A single lysine, on a loop just past a helix, sits at the hub of this site on the quinol monooxygenase YgiN, within reach of both chains of our antibody Fv. Nothing here rests on a binding experiment; structures and outcomes alike are computed.

The target: MQSTNNISLTAEIKILPGFEKEVLASAEMVWIATRKEIGCEAFLFNMKKEEPHVIVFFEVFKSQADFDAHVGFDHTVTFINFLKGKVVGDGPSLTFLNQYKD

The starting design: VH: EVQLQQFGAELVKPGASVKISCKASGYTSTIYTVDWVKQSHGKSLEWIGDIKGYDDYTVYNQKFKGKATLTVDKSSSTAYMELRSLTSEDTAIYYCARQDPDNGKHWGQGTSVTVSS VL: DIVMTQSPSSLSVSAGEKVTMSCKSSQSSSEGTVKLILYAWYQQKPGQPPKLLISGVSYRRSGVPDRFTGSGSGTDFTLTISSVQAEDLAVYYCQNSTLYTVTFGAGTKLELK

Modelled complex:
């Protein structure tokens, strides 16, 4: 049973034309590392069906403290820094969610 | 362990250029970002820009566009910053820094650039 | 442009005292959708390069003593030193980072009385 105290969110990253291969490779590295975090309950790596250049990570962390730690880990910071010049906007757009059912 | 080596001091005349190096050792990859930061005496830190080893993509703080040029030489694992048209306002310590997924964040010891009139 | 307002500019305390310093970011946020911002706290001792103490809001780096604690939410975040030691004398800088902008606070100088 999942706790209703979890931190649930999506992170969207729209890749600029020509940078798909390297951004997806970097995203795979952060995906592998994040799934090893003690505080990570889910970290799903998706692409939008109608916009196949848009990454959507679906993320669940056990607590606010676990999410705060995730943002500061080297694998996260390195991934974000890699995105410079390769994605639309100022990086990932986060949407925080309430987990309605367990 | 990993290190970023910078050399100590440059004394230069106004109007000249200087090229500062930042040599990485102990790293297993050359693809990650090198940041450059200026610190004038008694002042805060100012980010100049960064360069990715992966594709040489460079981002500059607007303040330093036209002043600084960032390059990397992957064969020697060395990042460079060239400062042009030096004035007394360019007198500062210049740091390089690097963030890796396996090595964390490391800073060089800084290169002191003094522009004397 | 993101402005980092760091306060106070200096602190003069006795060894063993608790200190708190803060940073405020001028960034805006939207309801339900937010931009990922990377925060950090740096320590700089005289004649040395900056040293990363806290990455993100609260992640204390390896080798940093337990007396250093980062906290905050939204645009406000703090660094707390629970019992100041002589070796903690330094200037402390907060940092806010987006993809294309890295901004440092003006610094907080910590001194012993």
């Amino acid at each position: 049973m999942q706790s209703t105290n979890n931190i649930s969110l999506t992170a969207e990253i729209k890749i600029l034309p020509g940078f798909e291969k390297e951004v997806l490779a970097s995203a795979e590295m952060v995906w592998i590392a994040t799934r090893k975090e003690i505080g990570c309950e889910a970290f799903l790596f998706n692409m939008k069906k109608e916009e196949p250049h848009v990454i959507v990570f679906f993320e669940v962390f056990k607590s606010q403290a676990d999410f705060d730690a995730h943002v500061g880990f080297d694998h996260t910071v390195t991934f974000i820094n890699f995105l410079k010049g390769k994605v639309v906007g100022d990086g990932p757009s986060l949407t925080f969610l309430n987990q309605y059912k367990d | 362990e990993v290190q970023l080596q910078q050399f100590g001091a440059e004394l230069v005349k106004p109007g000249a250029s200087v090229k500062i190096s930042c040599k990485a050792s102990g790293y297993t990859s050359t693809i990650y970002t090198v940041d450059w930061v200026k610190q004038s005496h008694g002042k805060s830190l100012e980010w100049i820009g960064d360069i990715k080893g992966y594709d040489d993509y460079t981002v500059y703080n607007q303040k330093f566009k036209g002043k600084a040029t960032l390059t990397v030489d992957k064969s020697s694992s060395t990042a460079y910053m060239e400062l042009r048209s030096l004035t007394s306002e360019d007198t500062a310590i210049y740091y390089c820094a690097r963030q890796d997924p396996d090595n964390g964040k490391h800073w060089g010891q800084g290169t002191s650039v003094t522009v004397s009139s | 442009d993101i402005v980092m307002t760091q306060s106070p500019s200096s602190l003069s305390v006795s060894a063993g005292e608790k200190v708190t310093m803060s940073c405020k970011s001028s960034q805006s946020s939207s309801e339900g959708t937010v931009k990922l911002i990377l925060y950090a706290w740096y320590q700089q001792k005289p004649g040395q390069p900056p040293k990363l103490l806290i990455s993100g809001v609260s992640y204390r780096r390896s080798g940093v003593p337990d007396r250093f604690t980062g906290s905050g939410s939204g645009t406000d975040f703090t660094l707390t030193i629970s019992s100041v030691q002589a070796e903690d004398l330094a200037v402390y800088y907060c940092q806010n980072s987006t993809l294309y902008t890295v901004t440092f606070g003006a610094g907080t100088k910590l001194e012993l009385k």

HC and LC mark the antibody's heavy and light chains, each numbered sequentially; unmarked residues belong to the target. Our lysine, Lys84, starts in a salt bridge with HC Asp50. Nearby, LC Leu36, LC Leu38 and LC Leu99 gather around Ile80. Mutations carry forward only when a step beats the running best.

## Step 1

We begin with HC aspartate 100 to asparagine and HC proline 101 to serine. Predicted affinity falls sharply. A backbone hydrogen bond to Thr78 disappears, serine only grazes that threonine where proline packed against it, and the binder shifts. Proline's rigidity may have been shaping this loop.

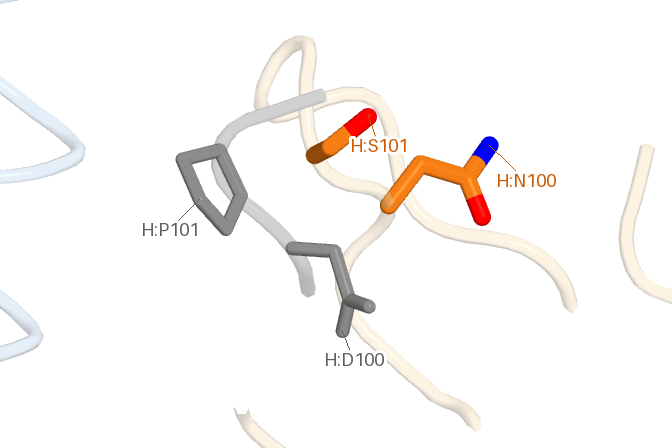
HC aspartate 100 to asparagine and proline 101 to serine, old side chains gray and new orange, with the target, elsewhere blue, out of range. Throughout, dashed lines are the polar contacts of just the one model drawn; the text counts only contacts that most of the models share.

## Step 2

With HC isoleucine 31 to arginine and LC lysine 35 to arginine, predicted affinity rises, giving a new running best. HC Arg31 reaches Met29 and Thr78, where isoleucine had no lasting contact. LC Arg35 stays against Asp90 but loses lysine's salt bridge. We cannot credit either mutation alone.

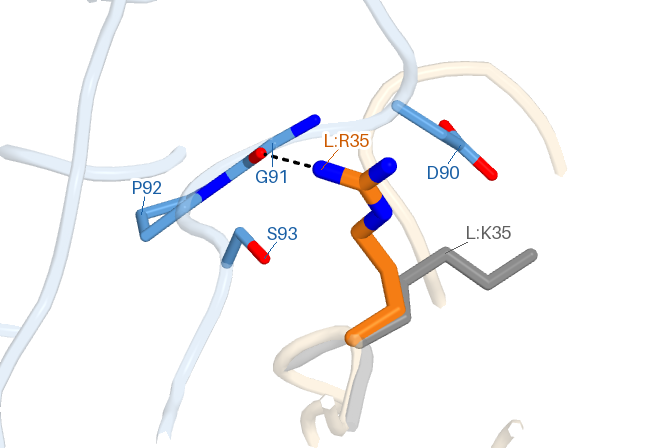
LC lysine 35 to arginine, beside Asp90 through Ser93.

## Step 3

HC valine 59 to tyrosine, with LC serine 58 to aspartate, underperforms in silico. Tyrosine meets Lys84 as valine did. Aspartate, though, puts negative charge beside Asp68, which serine merely brushed, so repulsion is a plausible cause.

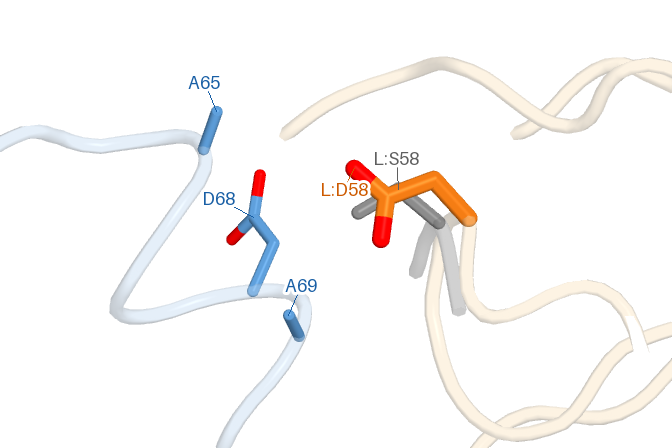
LC serine 58 to aspartate, near Ala65, Asp68 and Ala69.

## Step 4

LC glutamate 31 to serine and LC isoleucine 37 to asparagine are together expected to enhance affinity, and both carry forward. Neither new residue holds the target, and isoleucine only skimmed Val71. The binder shifts, losing some packing at Thr78 and Lys84, so contacts don't explain the gain. Many starting contacts are no longer steady in this running best, suggesting an unsettled pose.

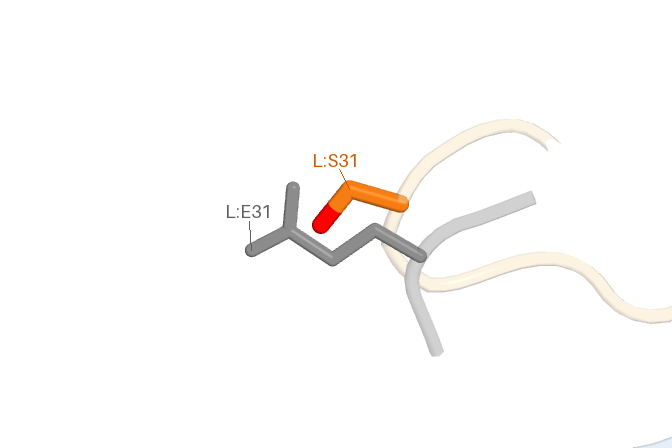
LC glutamate 31 to serine, with no target residue nearby.

## Step 5

Next come HC aspartate 50 to threonine and LC glycine 56 to phenylalanine. Predicted affinity plunges. Neither original residue has a stable contact, and the variant cannot be placed reliably. Losing Lys84's potential partner, or crowding by the ring, are only guesses.

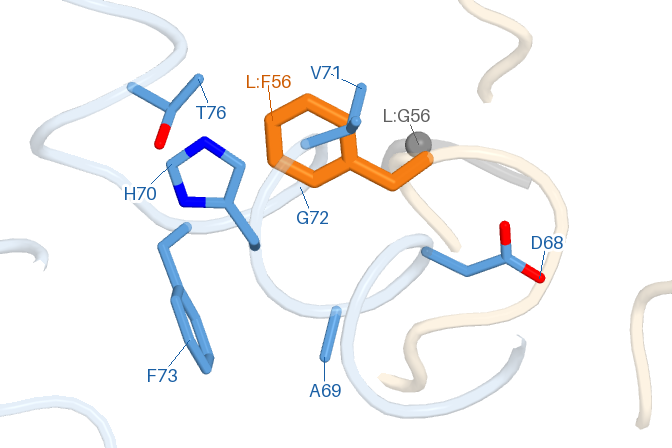
LC glycine 56 to phenylalanine, overlaid on the earlier pose near Asp68 through Phe73.

## Step 6

HC aspartate 55 to asparagine, with LC tyrosine 59 to leucine, underperforms badly in silico. Where neither predecessor held steadily, asparagine grazes Lys86 and leucine covers Ala69, Gly72 and Phe73 in a shifted pose. Asparagine cannot form the starting design's salt bridge to Lys86, which may matter.

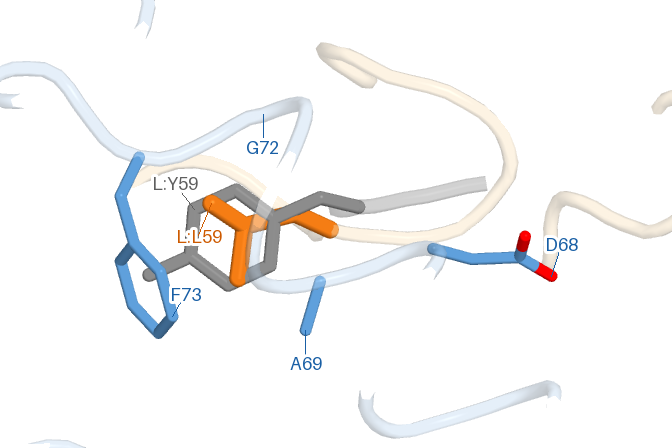
LC tyrosine 59 to leucine, beside Ala69, Gly72 and Phe73.

## Step 7

HC proline 101 to glutamate and LC valine 57 to isoleucine leave predicted affinity about level, so neither is kept. Both positions acquire contacts as the binder moves: glutamate lies against Thr78, hydrogen-bonding through its backbone, and isoleucine meets Asp68. Extra contacts need not improve a design.

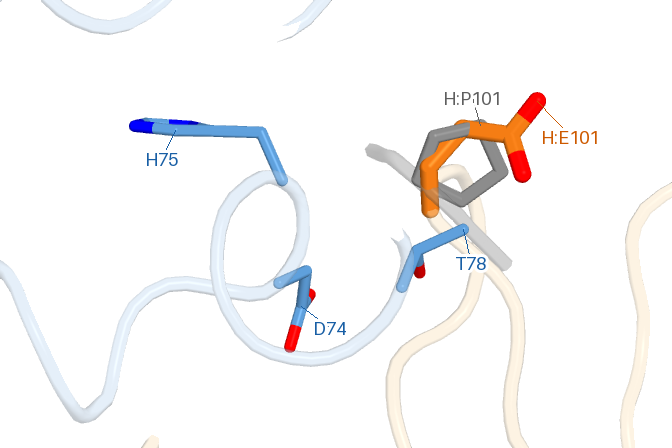
HC proline 101 to glutamate, near Asp74, His75 and Thr78.

## Step 8

Now take HC arginine 31 back to isoleucine, with LC tyrosine 100 to threonine. Predicted affinity barely moves, and the running best stands. The pose changes and threonine gains a hydrogen bond to Asp90. Neither residue at HC 31 holds the target here, so arginine may be dispensable.

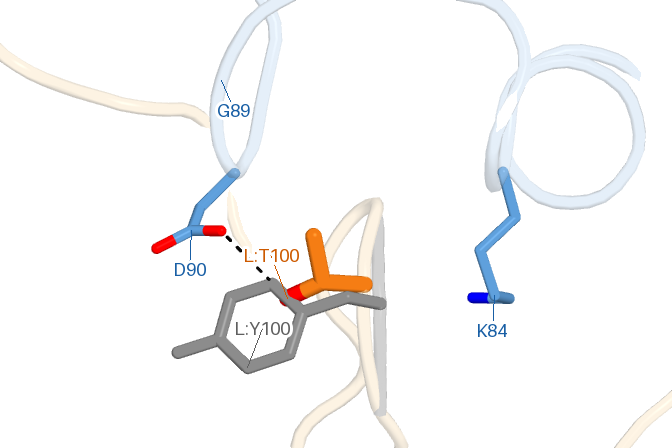
LC tyrosine 100 to threonine, near Lys84, Gly89 and Asp90.

## Step 9

HC glutamine 99 to alanine and LC leucine 99 to glycine are expected to reduce affinity greatly. The binder relocates toward Ile38 and Glu41. Although unsteady in the running best, the glutamine originally bonded to Asp74 and the leucine covered Ile80 and Leu83, so trimming both plausibly removes anchors.

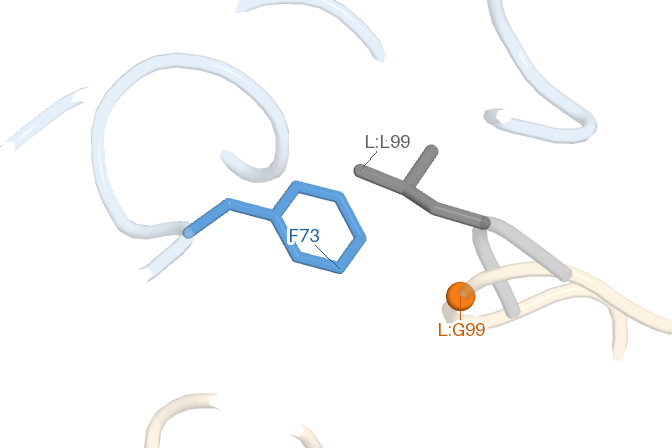
LC leucine 99 to glycine, old binder overlaid on the new pose, with Phe73.

## Step 10

After LC glutamine 27 to arginine and LC serine 55 to tyrosine, predicted affinity falls. Neither position has a firm contact before or after, and the binder moves toward Glu41. Tyrosine may not fit where serine originally met Gly72.

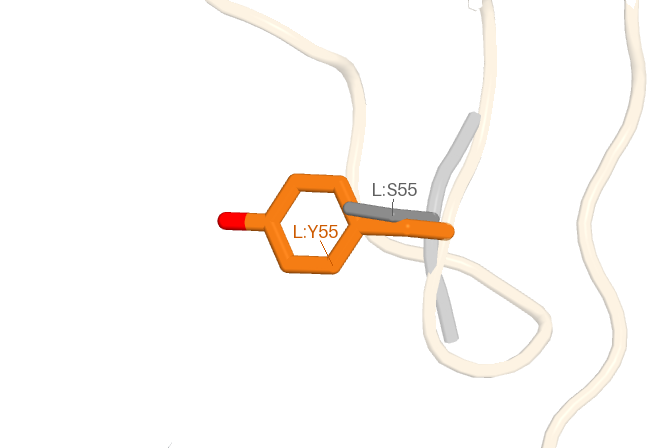
LC serine 55 to tyrosine, old binder overlaid on the new pose, with no target nearby.

## Step 11

HC tyrosine 57 to histidine, with HC proline 101 to leucine, underperforms in silico. Replacing residues without steady contacts, histidine reaches Phe19, Gly85 and Lys86, and leucine reaches Met29, His75 and Thr78. These gains leave the loss unexplained.

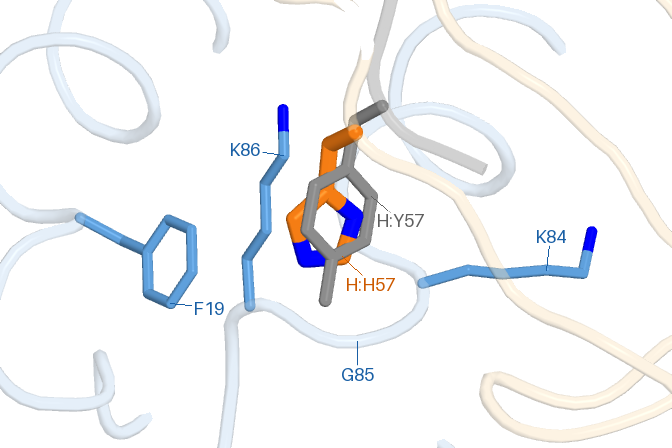
HC tyrosine 57 to histidine, near Phe19 and Lys84 through Lys86.

## Step 12

For HC arginine 31 to serine and LC valine 102 to phenylalanine, predicted affinity falls steeply. Neither old residue grips the target, and no trustworthy pose emerges, so the cause stays open.

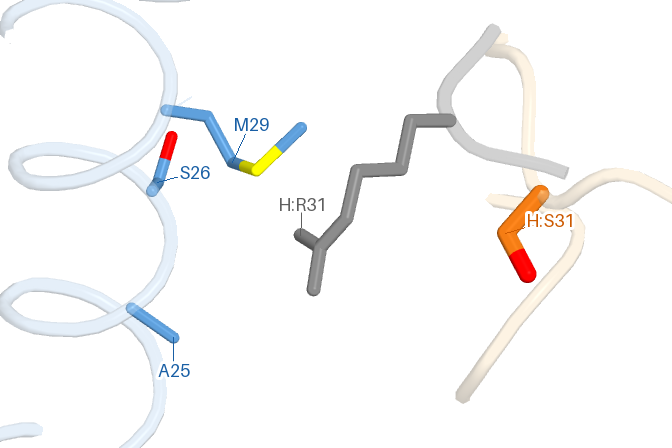
HC arginine 31 to serine, with Ala25, Ser26 and Met29.

## Step 13

HC valine 59 to arginine and LC leucine 99 to phenylalanine are expected to reduce affinity severely. Both positions go from no stable contact to touching Ile38, away from the original site. Back at that site, arginine would probably face Lys84, a like charge.

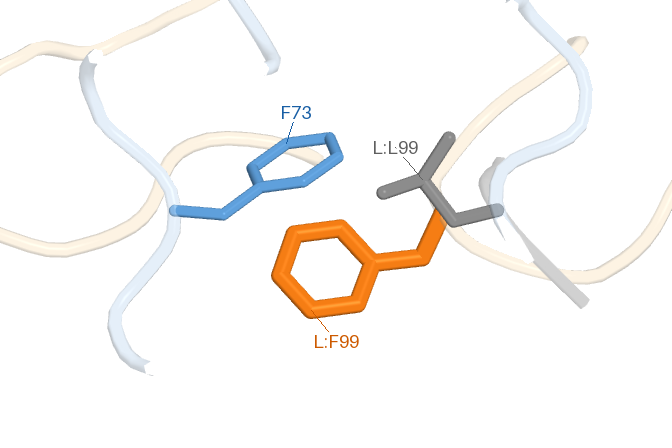
LC leucine 99 to phenylalanine, old binder overlaid on the new pose, with Phe73.

## Step 14

Pair LC valine 34 to tryptophan with LC serine 97 to asparagine, and predicted affinity falls. In a displaced pose, tryptophan picks up Gly72 and asparagine Ile38. Valine originally paired its backbone with Leu94, an arrangement a bulky ring may disturb.

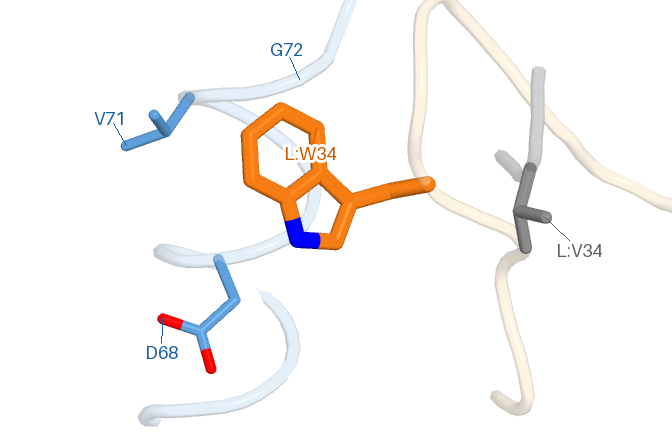
LC valine 34 to tryptophan, old binder overlaid on the new pose, with Asp68, Val71 and Gly72.

## Step 15

HC asparagine 103 to histidine, with LC leucine 36 to aspartate, underperforms in silico. The binder shifts, and neither position engages consistently before or after. Leucine started among Val71, Ile80, Pro92 and Leu94, where burying a charge would probably be costly.

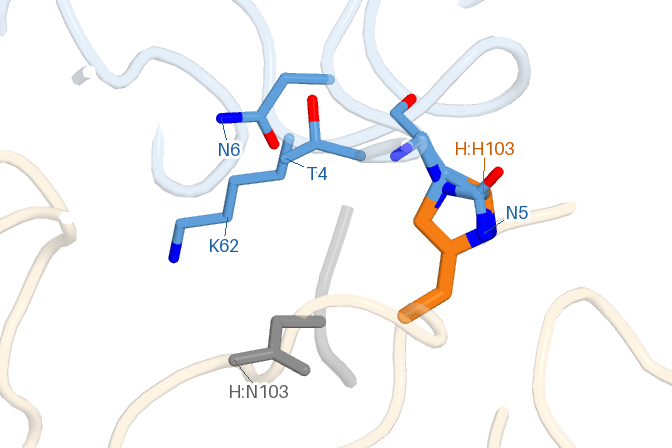
HC asparagine 103 to histidine, old binder overlaid on the new pose, with Thr4 through Asn6 and Lys62.

## Step 16

With HC valine 34 to threonine and LC leucine 99 to phenylalanine, predicted affinity falls. Threonine, like valine, holds nothing, while phenylalanine just brushes Ile38 in an altered pose. This ring has now lost with two different partners, which casts suspicion on it without isolating it.

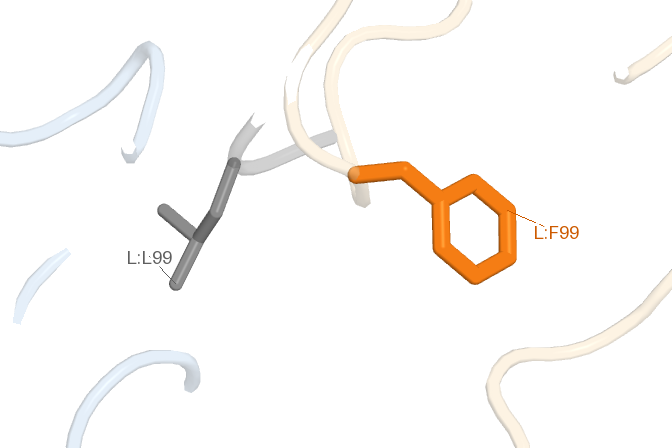
LC leucine 99 to phenylalanine, old binder overlaid on the new pose, with no target nearby.

## Step 17

HC lysine 52 to isoleucine, with HC tyrosine 57 to phenylalanine, outperforms the running best in silico and replaces it. Where their predecessors had no steady hold, isoleucine rests against Phe82 and Lys84, and phenylalanine against Lys84 and Gly85. The pose adjusts, and LC Arg35 forms a salt bridge with Asp90. The pair may help by removing a positive charge near Lys84 and offering nonpolar surface to its hydrocarbon stem.

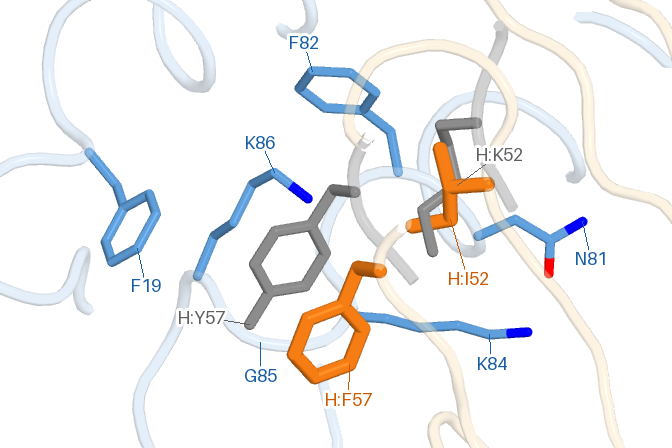
HC lysine 52 to isoleucine and tyrosine 57 to phenylalanine, around Phe82, Lys84 and Gly85.

## What the target wants

The overall best combines steps 2, 4 and 17. Its interface is confidently modelled, and its predicted affinity is far above the start's.

Its sequence: VH: EVQLQQFGAELVKPGASVKISCKASGYTSTRYTVDWVKQSHGKSLEWIGDIIGYDDFTVYNQKFKGKATLTVDKSSSTAYMELRSLTSEDTAIYYCARQDPDNGKHWGQGTSVTVSS VL: DIVMTQSPSSLSVSAGEKVTMSCKSSQSSSSGTVRLNLYAWYQQKPGQPPKLLISGVSYRRSGVPDRFTGSGSGTDFTLTISSVQAEDLAVYYCQNSTLYTVTFGAGTKLELK

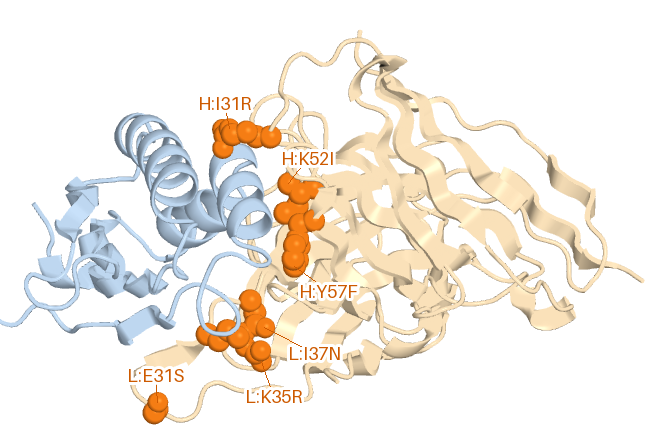
The final complex, target pale blue and binder pale orange, with mutated side chains as orange spheres.

The predictions favor a nonpolar centre: LC Leu36, LC Leu38 and LC Leu99 around Ile80, with LC Val34 paired along the strand at Leu94. They favor flanking Lys84 with hydrophobic HC Ile52, HC Phe57 and HC Val59, while HC Asp50 answers its charge. Around the edge, opposite charges meet: HC Asp55 with Lys86, LC Arg35 with Asp90, and LC Arg61 with Asp74. HC Asp100 and HC Pro101 hold Thr78.

Because every mutation comes with a partner, the warnings are inferences. The predictions lean against acid beside Asp68 or at LC 36, added positive charge near Lys84, glycine or phenylalanine at LC 99, and large rings replacing the small residues at LC 34, 55 and 56.